Problems on a minibinder for an HPr family phosphocarrier protein

The target is an HPr family phosphocarrier protein from Intestinimonas, possibly one domain of it.

Target sequence: MTTFPIQLTSVSDIKAFVDAASRLDCDVDVICGRYLVDGKSIMGLFSIDLSEPIHVQVQGSQAQADIFMRAIQKFLIK

Starting binder design, 86 residues: DENLIEMIELMFKTIKQLIKEYKKYGAYEEVDIIRKMLKEIEKVKDDREKYKKLRKLAKIADKIEKEVKKREKKKKKGKKKKNNHN

Structure prediction before any mutation:
């Protein structure tokens, strides 16, 4: 299980994130405060305040997490 | 404000597309709920208020989508062959 902070600032960021998450065969959870939403659900992402700190949790192997992190590299916060 | 307007436009577009998919699953009551809410939100003049209402609708739509998918899975598990006997 791998958790990392991300930032999604634009419409295109949201679309790219959902597309990347949807290609992964494991669950991807997006956490904003006390809300947990399905990272494969664009409606879920629309429902949270993206200006707040958000984290992603990949519910799969390290290999799956590595694949996903590479796909969303531009959204990762150092 | 340009980013807000662009986000509002995407949210409307995406929710309307979701309605089309719900119709394919026969979720007509769910479609009516969302469509009614969209029409009310279209009337809102203040973009910040419109965005706020769209976020709430998106939360409702997300729950409805999960419920519809769960219902379709139950139908597949519980579906029986036509039981004909005279």
């Amino acid at each position: 299980m791998t958790t990392f902070p991300i930032q999604l600032t634009s419409v295109s960021d949201i679309k790219a994130f959902v597309d990347a998450a949807s290609r992964l065969d494991c669950d991807v959870d997006v956490i904003c405060g006390r809300y947990l939403v399905d990272g494969k659900s664009i409606m879920g992402l629309f429902s949270i305040d993206l200006s707040e700190p958000i984290h992603v949790q990949v519910q799969g192997s390290q290999a799956q997490a590595d694949i996903f992190m590479r796909a969303i590299q531009k959204f990762l916060i150092k | 404000d340009e980013n807000l307007i662009e986000m509002i436009e995407l949210m409307f577009k995406t929710i309307k597309q979701l309605i089309k998919e719900y119709k394919k699953y026969g979720a007509y009551e769910e479609v009516d709920i969302i469509r009614k809410m969209l029409k009310e939100i279209e009337k809102v003049k203040d973009d910040r208020e419109k965005y706020k209402k769209l976020r709430k609708l998106a939360k409702i739509a997300d729950k409805i989508e999960k419920e519809v998918k769960k219902r379709e899975k139950k139908k597949k598990k519980g579906k029986k062959k036509k039981n004909n006997h005279n």

Every structure and every effect on binding described here is computed from models, and none has been tested by experiment.

The first mutant carries one mutation, M7L, in helix 1 of the binder. How does it compare with the starting design?

Prediction: M7L ranks higher, so it becomes the running best. In the starting design, the binder's M7 lies against V11, I14 and F46 of the target. L7 keeps only F46. Both side chains are nonpolar, so the character of the position is preserved, but fewer contacts cannot explain a gain, and the cause stays open.

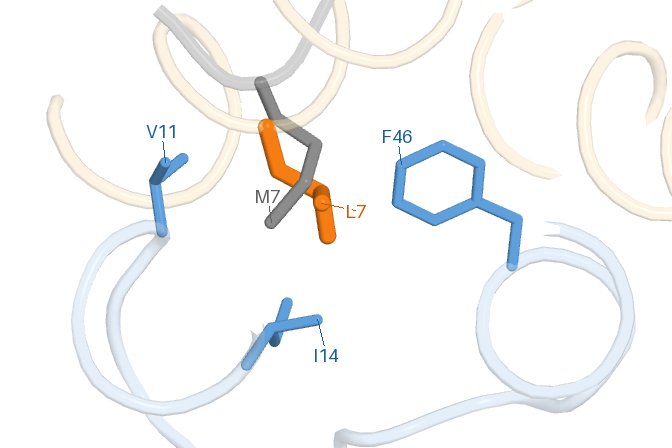
Close-up of M7L, with the old side chain gray, the new one orange and target residues V11, I14 and F46 blue. These views use one predicted model apiece and draw its polar contacts as dashes; the description keeps to bonds found in a majority of the models.

The next mutant adds four mutations to the running best: E6G and I15H in helix 1, and Y51W and A58V in helix 3. What happens to the ranking?

Prediction: This mutant ranks far lower and is set aside. Before the change, the binder's I15 rests on the target's M43, A58 sits against F46 and S47, E6 grazes V11, and Y51 lightly meets I48, D49 and L50. Afterward the model finds no dependable placement for the binder, so no new contacts can be read. Histidine is more polar than isoleucine, which may suit the neighborhood of M43 poorly, but the four mutations cannot be separated.

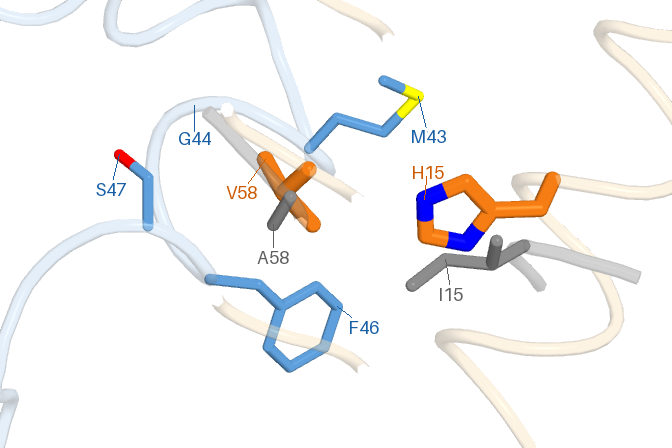
Close-up of A58V and I15H, with target residues M43, G44, F46 and S47.

Now take the running best and introduce M11N in helix 1 with R48L, R55A and D62A in helix 3. Is the combination favored?

Prediction: It is strongly disfavored by the calculation, and the running best stays as it was. The binder's M11 had covered the target's F46, R55 had reached S47 and D49, and D62 had hydrogen-bonded to S41 while touching M43 and G44. R48 had no steady partner. The mutant has no trustworthy docked arrangement. R55A removes a positive charge near the negative D49, a likely cost, though its share of the loss is unknown.

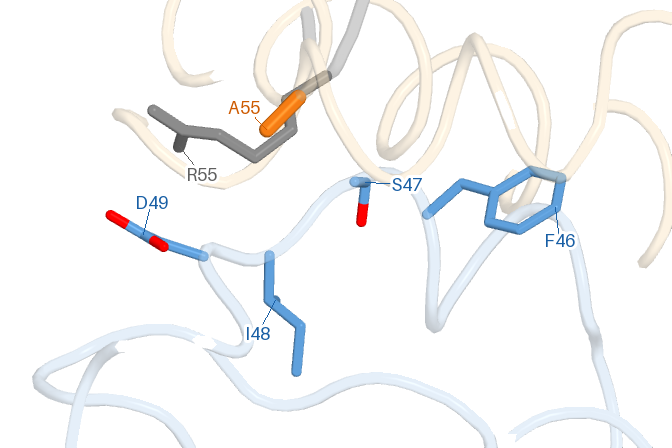
Close-up of R55A laid onto the earlier design's pose, with target residues F46, S47, I48 and D49.

A mutant combines I15A in helix 1 with R48K, Y51W and R55Q in helix 3. Where does it rank?

Prediction: Far lower than the running best, which is kept. The old I15 met the target's M43, R55 met S47 and D49, and Y51 made light contact with I48, D49 and L50; R48 touched nothing steadily. None of the replacements can be assigned contacts, because the modeled complex is not reliable. Glutamine is neutral, so R55Q also gives up the charge that suits D49. That is an inference about one mutation among four.

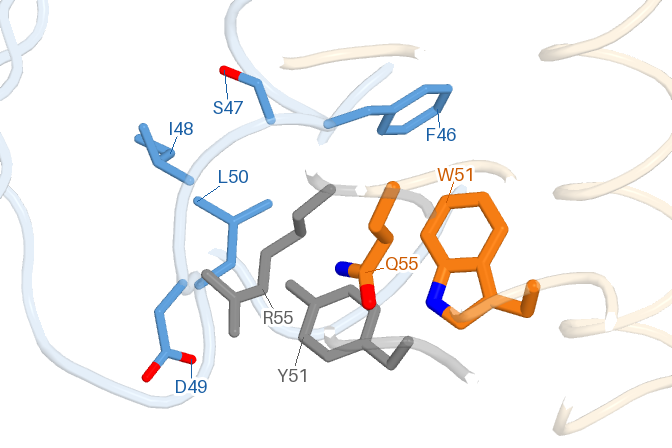
Close-up of R55Q and Y51W, with target residues F46, S47, I48, D49 and L50.

What if the running best receives E6H in helix 1 together with Y51T, R55Y and D62A in helix 3?

Prediction: The calculation disfavors this mutant by a large margin, and it is not carried forward. It replaces E6 and Y51, which touch the target only lightly, along with R55 at S47 and D49 and D62 at S41, M43 and G44. The binder's position on the target then becomes uncertain. Tyrosine has an aromatic ring but no positive charge, so R55Y may lose a favorable attraction to D49. The result does not show which mutation matters most.

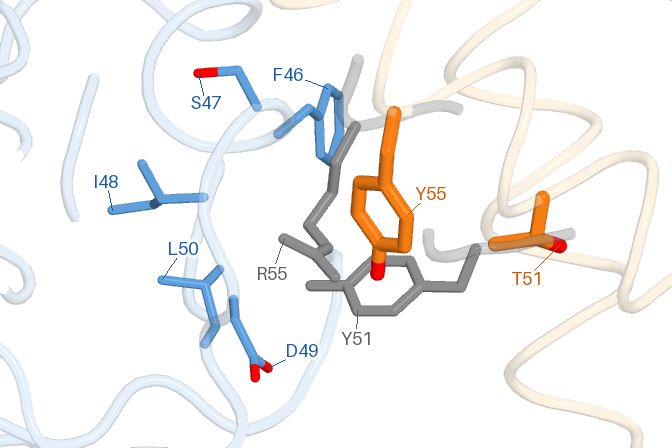
Close-up of R55Y and Y51T, with target residues F46, S47, I48, D49 and L50.

M11Q is a single mutation in helix 1, made on the running best. How does it fare?

Prediction: It ranks far lower, and M11 is retained. Here the loss belongs to one mutation. M11 lies against the target's F46, an aromatic residue, whereas the mutant yields no pose clear enough to show what Q11 does. Glutamine is more polar than methionine, and that may be part of the cost beside F46.

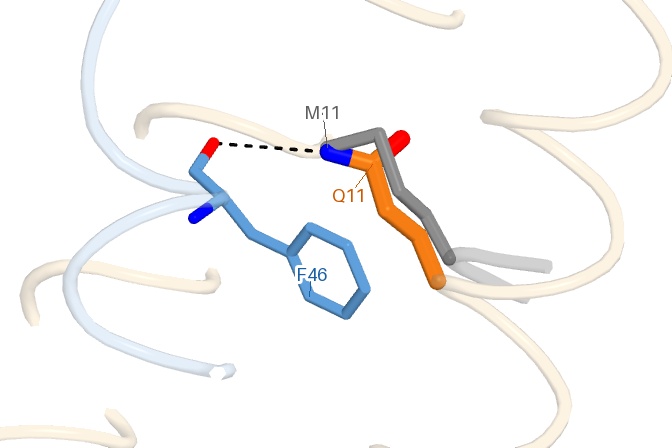
Close-up of M11Q, with target residue F46.

R48D reverses a charge in helix 3 of the running best. Does the ranking move?

Prediction: It is essentially unchanged, so the running best keeps R48. Neither R48 nor D48 has a steady contact with the target. The simplest inference is that this side chain is too far from the interface for its charge to matter much.

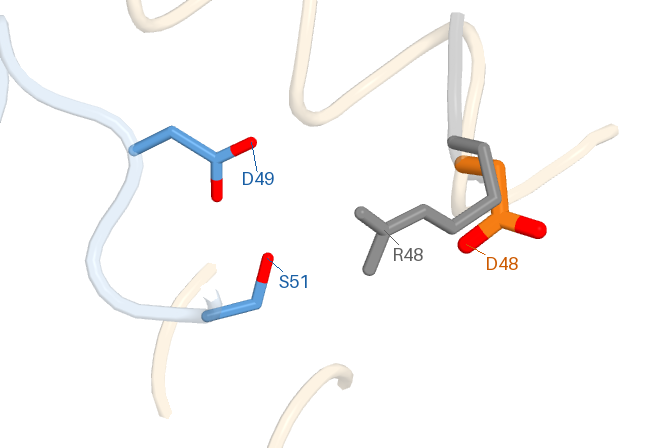
Close-up of R48D, with target residues D49 and S51.

The next mutant has D62Y alone, in helix 3. What does the larger aromatic side chain do?

Prediction: D62Y ranks far higher and becomes the running best. The old D62 hydrogen-bonds to the target's S41 and touches M43 and G44. Y62 still meets all three and adds V37 and D38, with a side-chain hydrogen bond to the backbone of D38. Elsewhere, the binder's K59 gains a hydrogen bond to the backbone of S47, and E65 gains one to S41. Replacing a charged side chain with a larger, mostly nonpolar one probably suits M43 better.

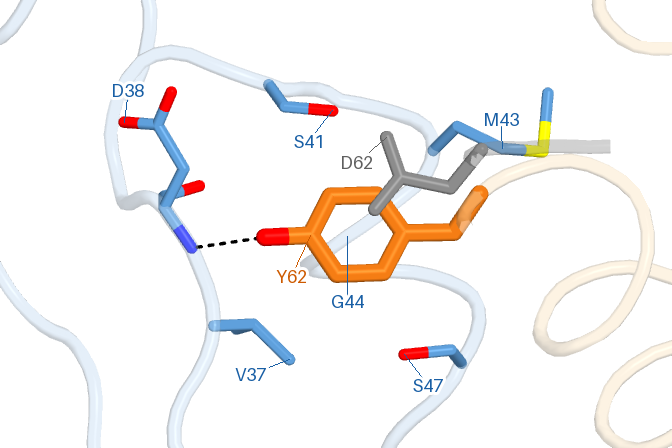
Close-up of D62Y, with target residues V37, D38, S41, M43, G44 and S47.

Starting from the new running best, a mutant takes E2K, L10F and T14S in helix 1 and L54A in helix 3. Is it an improvement?

Prediction: No clear change is predicted, and the running best stands. The binder's F10 holds the former contacts of L10 with V11, K15 and F46 of the target and adds I42. S14 keeps F46 but loses the M43 contact made by T14. Positions 2 and 54 have no steady contact before or after. The larger F10 may offset the smaller S14, although the combined result cannot prove it.

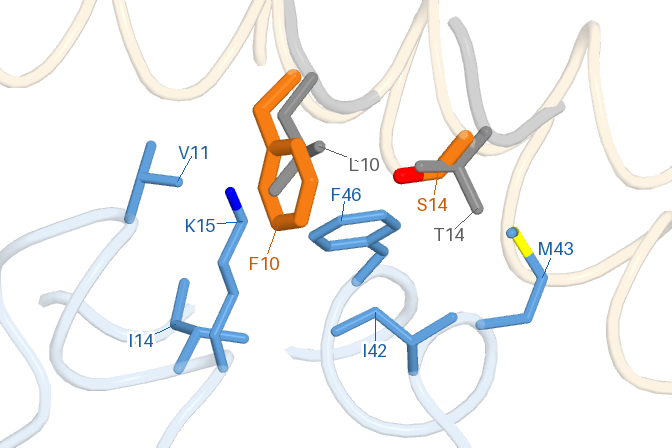
Close-up of L10F and T14S, with target residues V11, I14, K15, I42, M43 and F46.

Consider M11Y and L18V in helix 1 with Y51K and Y62N in helix 3. How does this mutant compare?

Prediction: It ranks far lower and is dropped. The running best has M11 on the target's F46, L18 on M43, and Y51 lightly touching I48, D49 and L50. Its Y62 spans V37, D38, S41, M43 and G44. With all four replaced, the model cannot place the binder with any assurance. Asparagine is smaller and more polar than tyrosine, a plausible handicap near M43, but the other three mutations may contribute as much.

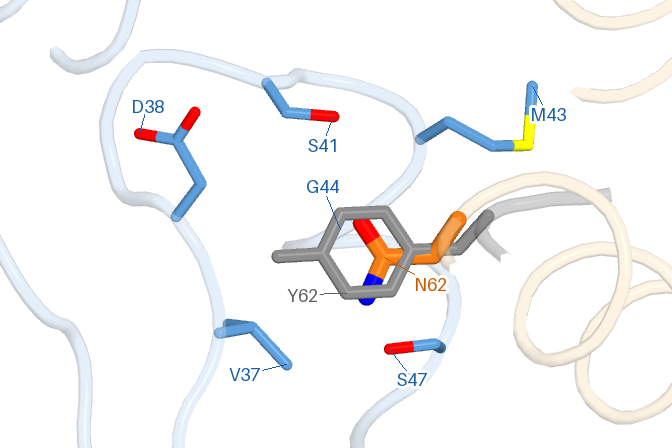
Close-up of Y62N, with target residues V37, D38, S41, M43, G44 and S47.

M11Q is now made on the running best that contains Y62. Does the new background alter its effect?

Prediction: M11Q still ranks lower, though by a smaller margin than on the earlier background, and M11 is kept. This time the complex can be read. Q11 still touches the target's F46, while the binder's L7 gives up F46 and meets V11 instead. The greater polarity of glutamine beside an aromatic ring remains a reasonable partial explanation.

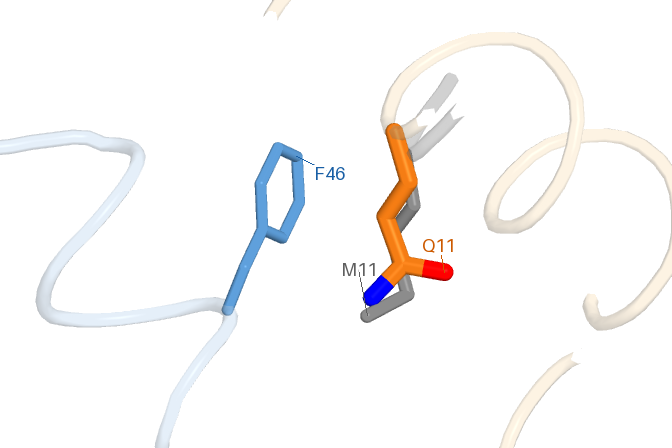
Close-up of M11Q, with target residue F46.

M11L keeps position 11 nonpolar. Is it tolerated?

Prediction: No; M11L is heavily disfavored by the calculation, and the running best is unchanged. L11 stays on the target's F46, but contacts shift around it. The binder's T14 trades F46 for I42, L10 loses K15, and R55 loses D49 while hydrogen-bonding to the backbone of F46. N3 gains a hydrogen bond to the backbone of T9. Polarity cannot explain this result. The different size and shape of leucine may disturb the fit, but the contacts do not settle the matter.

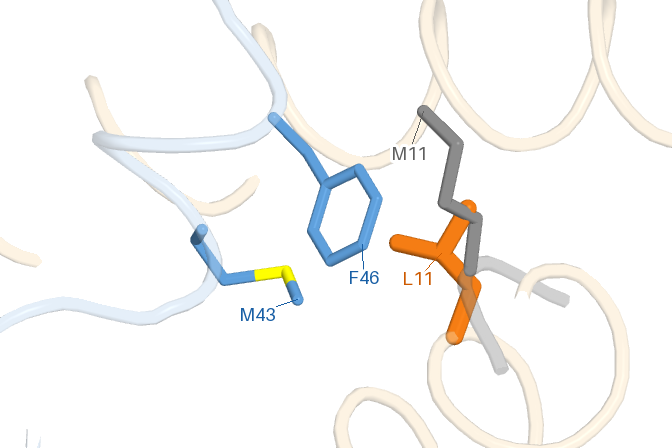
Close-up of M11L, with target residues M43 and F46.

A mutant combines D1S near the start of the chain, L10Q in helix 1, and K52R and Y62V in helix 3. Where does it land?

Prediction: It ranks higher, and all four mutations are carried forward. Contacts at the mutated positions actually shrink: Q10 keeps only V11 of the target, and V62 keeps only M43. Positions 1 and 52 have no steady contact. Elsewhere, the binder's L7 moves from F46 to S10 and L50, I15 gains F46, T14 loses M43, and K59 loses its bond to the backbone of S47. V62 is nonpolar, which fits M43, but the contacts do not explain the overall gain or show which mutation supplies it.

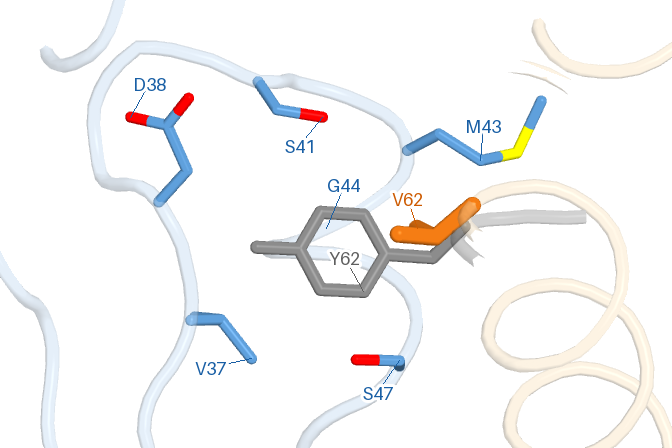
Close-up of Y62V, with target residues V37, D38, S41, M43, G44 and S47.

On this running best, L7A and T14L change helix 1 while Y51I and R55N change helix 3. What is the outcome?

Prediction: The mutant ranks far lower and is rejected. Lost from the running best are L7 on the target's S10 and L50, T14 on F46, and R55 on S47, I48 and D49. So is Y51, whose side chain hydrogen-bonds to the backbones of I48 and L50 and which also touches D49. No reliable complex replaces them. Isoleucine cannot make the side-chain hydrogen bonds of Y51, which may hurt, but the mutations are not tested apart.

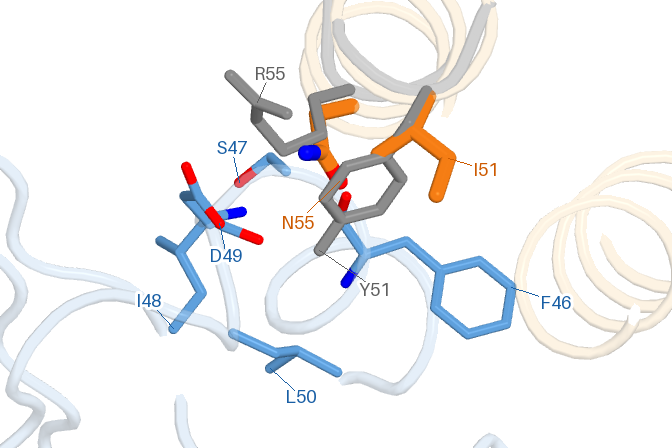
Close-up of R55N and Y51I laid onto the earlier design's pose, with target residues F46, S47, I48, D49 and L50.

R55Y is tested alone in helix 3. Can tyrosine stand in for arginine?

Prediction: Not according to the calculation: R55Y ranks far lower, and R55 stays. The arginine lies against S47, I48 and D49 of the target, and the mutant has no dependable pose. With a single mutation, the loss can be assigned to this position. The missing positive charge near D49 is the likeliest reason.

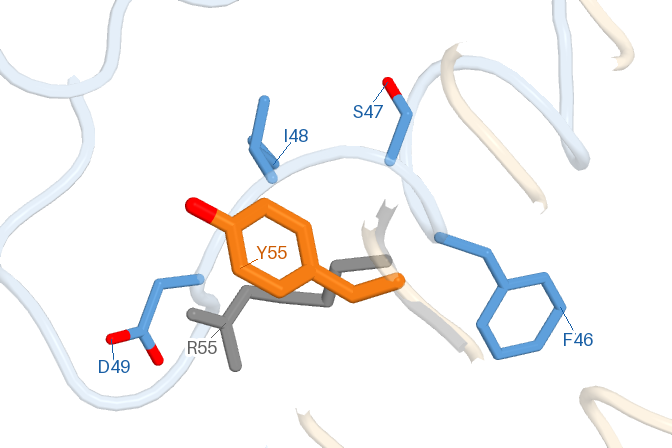
Close-up of R55Y, with target residues F46, S47, I48 and D49.

Next come L7M in helix 1 and R55N, A58L and K59Q in helix 3. How does the mutant rank?

Prediction: Far below the running best, which is retained. In that design L7 meets the target's S10 and L50, R55 meets S47, I48 and D49, A58 sits against M43, F46 and S47, and K59 both touches and hydrogen-bonds to Y35. The mutant's placement is too uncertain to show what follows. Leucine is much larger than alanine and may crowd position 58, but R55N and the others are equally open to blame.

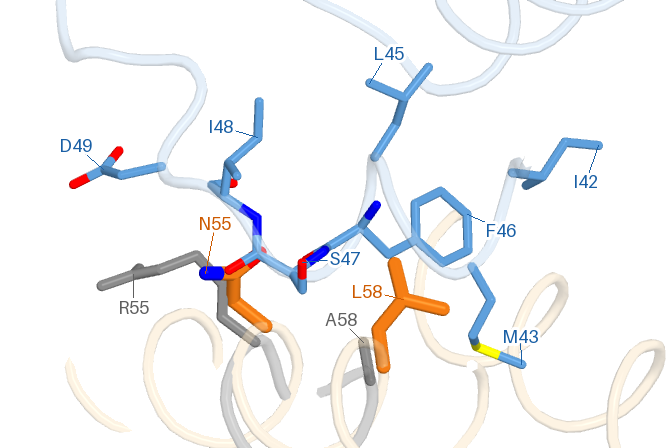
Close-up of R55N and A58L laid onto the earlier design's pose, with target residues I42, M43, L45, F46, S47, I48 and D49.

L7F places an aromatic ring at position 7 in helix 1. Is it preferred to leucine?

Prediction: The two rank about level, so L7 remains. F7 keeps the target's S10, leaves L50, and reaches T9, V11 and I14. Both side chains are nonpolar, which may be why the position accepts either one.

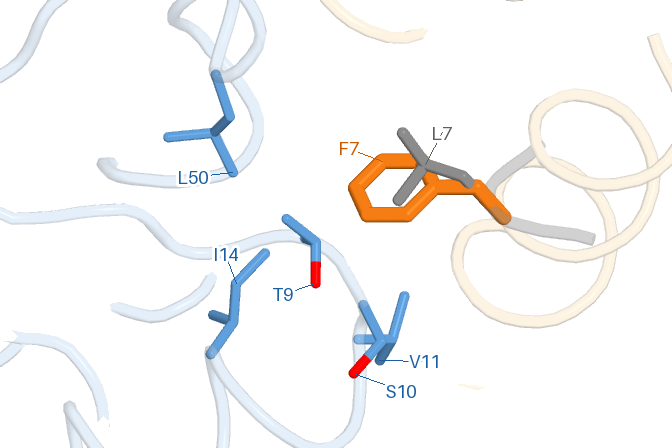
Close-up of L7F, with target residues T9, S10, V11, I14 and L50.

A mutant joins L7P and L18A in helix 1 to R55Q and V62A in helix 3. What does the calculation say?

Prediction: It ranks far lower, and the running best is unchanged. The contacts thin out: P7 only grazes the target's V11, A18 only grazes M43, and Q55 lightly meets F46, S47 and I48 without D49. A62 still rests on M43. Elsewhere, the binder's I15 loses F46, and Y51 loses D49 and its bond to the backbone of I48. Smaller or uncharged side chains probably hold this surface less well, but no single mutation can be singled out.

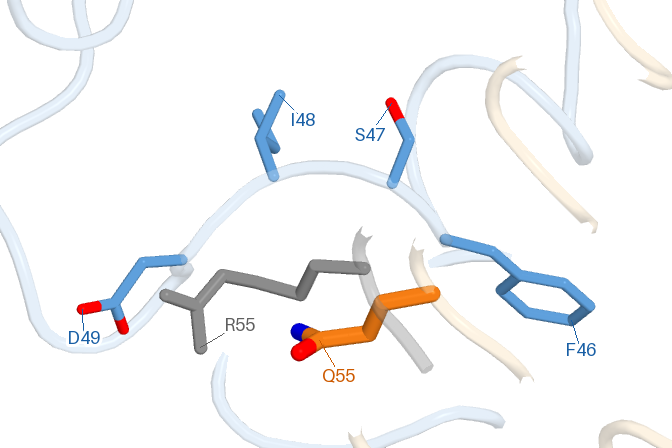
Close-up of R55Q, with target residues F46, S47, I48 and D49.

The overall best design is the one that first combines D1S, L10Q, K52R and Y62V with the earlier M7L. Relative to the starting design it carries D1S, M7L, L10Q, K52R and D62V, and it is predicted to rank far higher.

Final binder sequence: SENLIELIEQMFKTIKQLIKEYKKYGAYEEVDIIRKMLKEIEKVKDDREKYRKLRKLAKIAVKIEKEVKKREKKKKKGKKKKNNHN

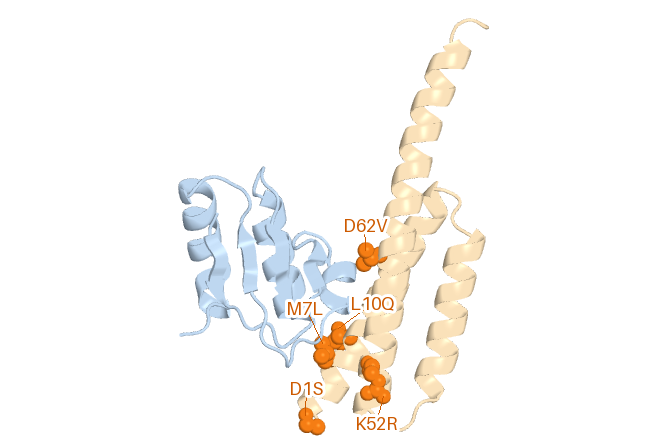
The whole final complex, with the target pale blue, the binder pale orange and the side chains that differ from the start shown as orange spheres.

What does this target want from a binder? The predictions favor two neighboring helices around the target's M43 and F46. From helix 1, M11, T14, I15 and L18 cover these residues, and L18 also reaches I42. M11 is the best supported of them: Q and L each rank lower when tested alone, so being nonpolar is not enough. The evidence for I15 and L18 is weaker, since their replacements appear only in combinations. Position 7 accepts L or F about equally, and L ranks above M in the starting background. Position 10 is more permissive, with F and Q both appearing in combinations that do not lose ground.

On helix 3, the predictions favor a positively charged R55 beside the target's D49. R55Y fails alone, and the A, Q and N versions occur only in combinations that also fail. At position 62, Y clearly outranks D, and V belongs to a later gain, so an uncharged side chain with nonpolar surface looks suitable near M43. Alanine and asparagine there remain unresolved. Keeping A58 small is a cautious choice, because V and L appear only in losing combinations. Y51, K59 and E65 add polar links to the backbones of I48 and L50, to Y35 and to S41, respectively, though no mutation isolates their value.

The predictions advise against removing the charge at 55, replacing M11, or changing several contact residues at once. Position 48, which lies off the interface, appears free to vary, even to the opposite charge.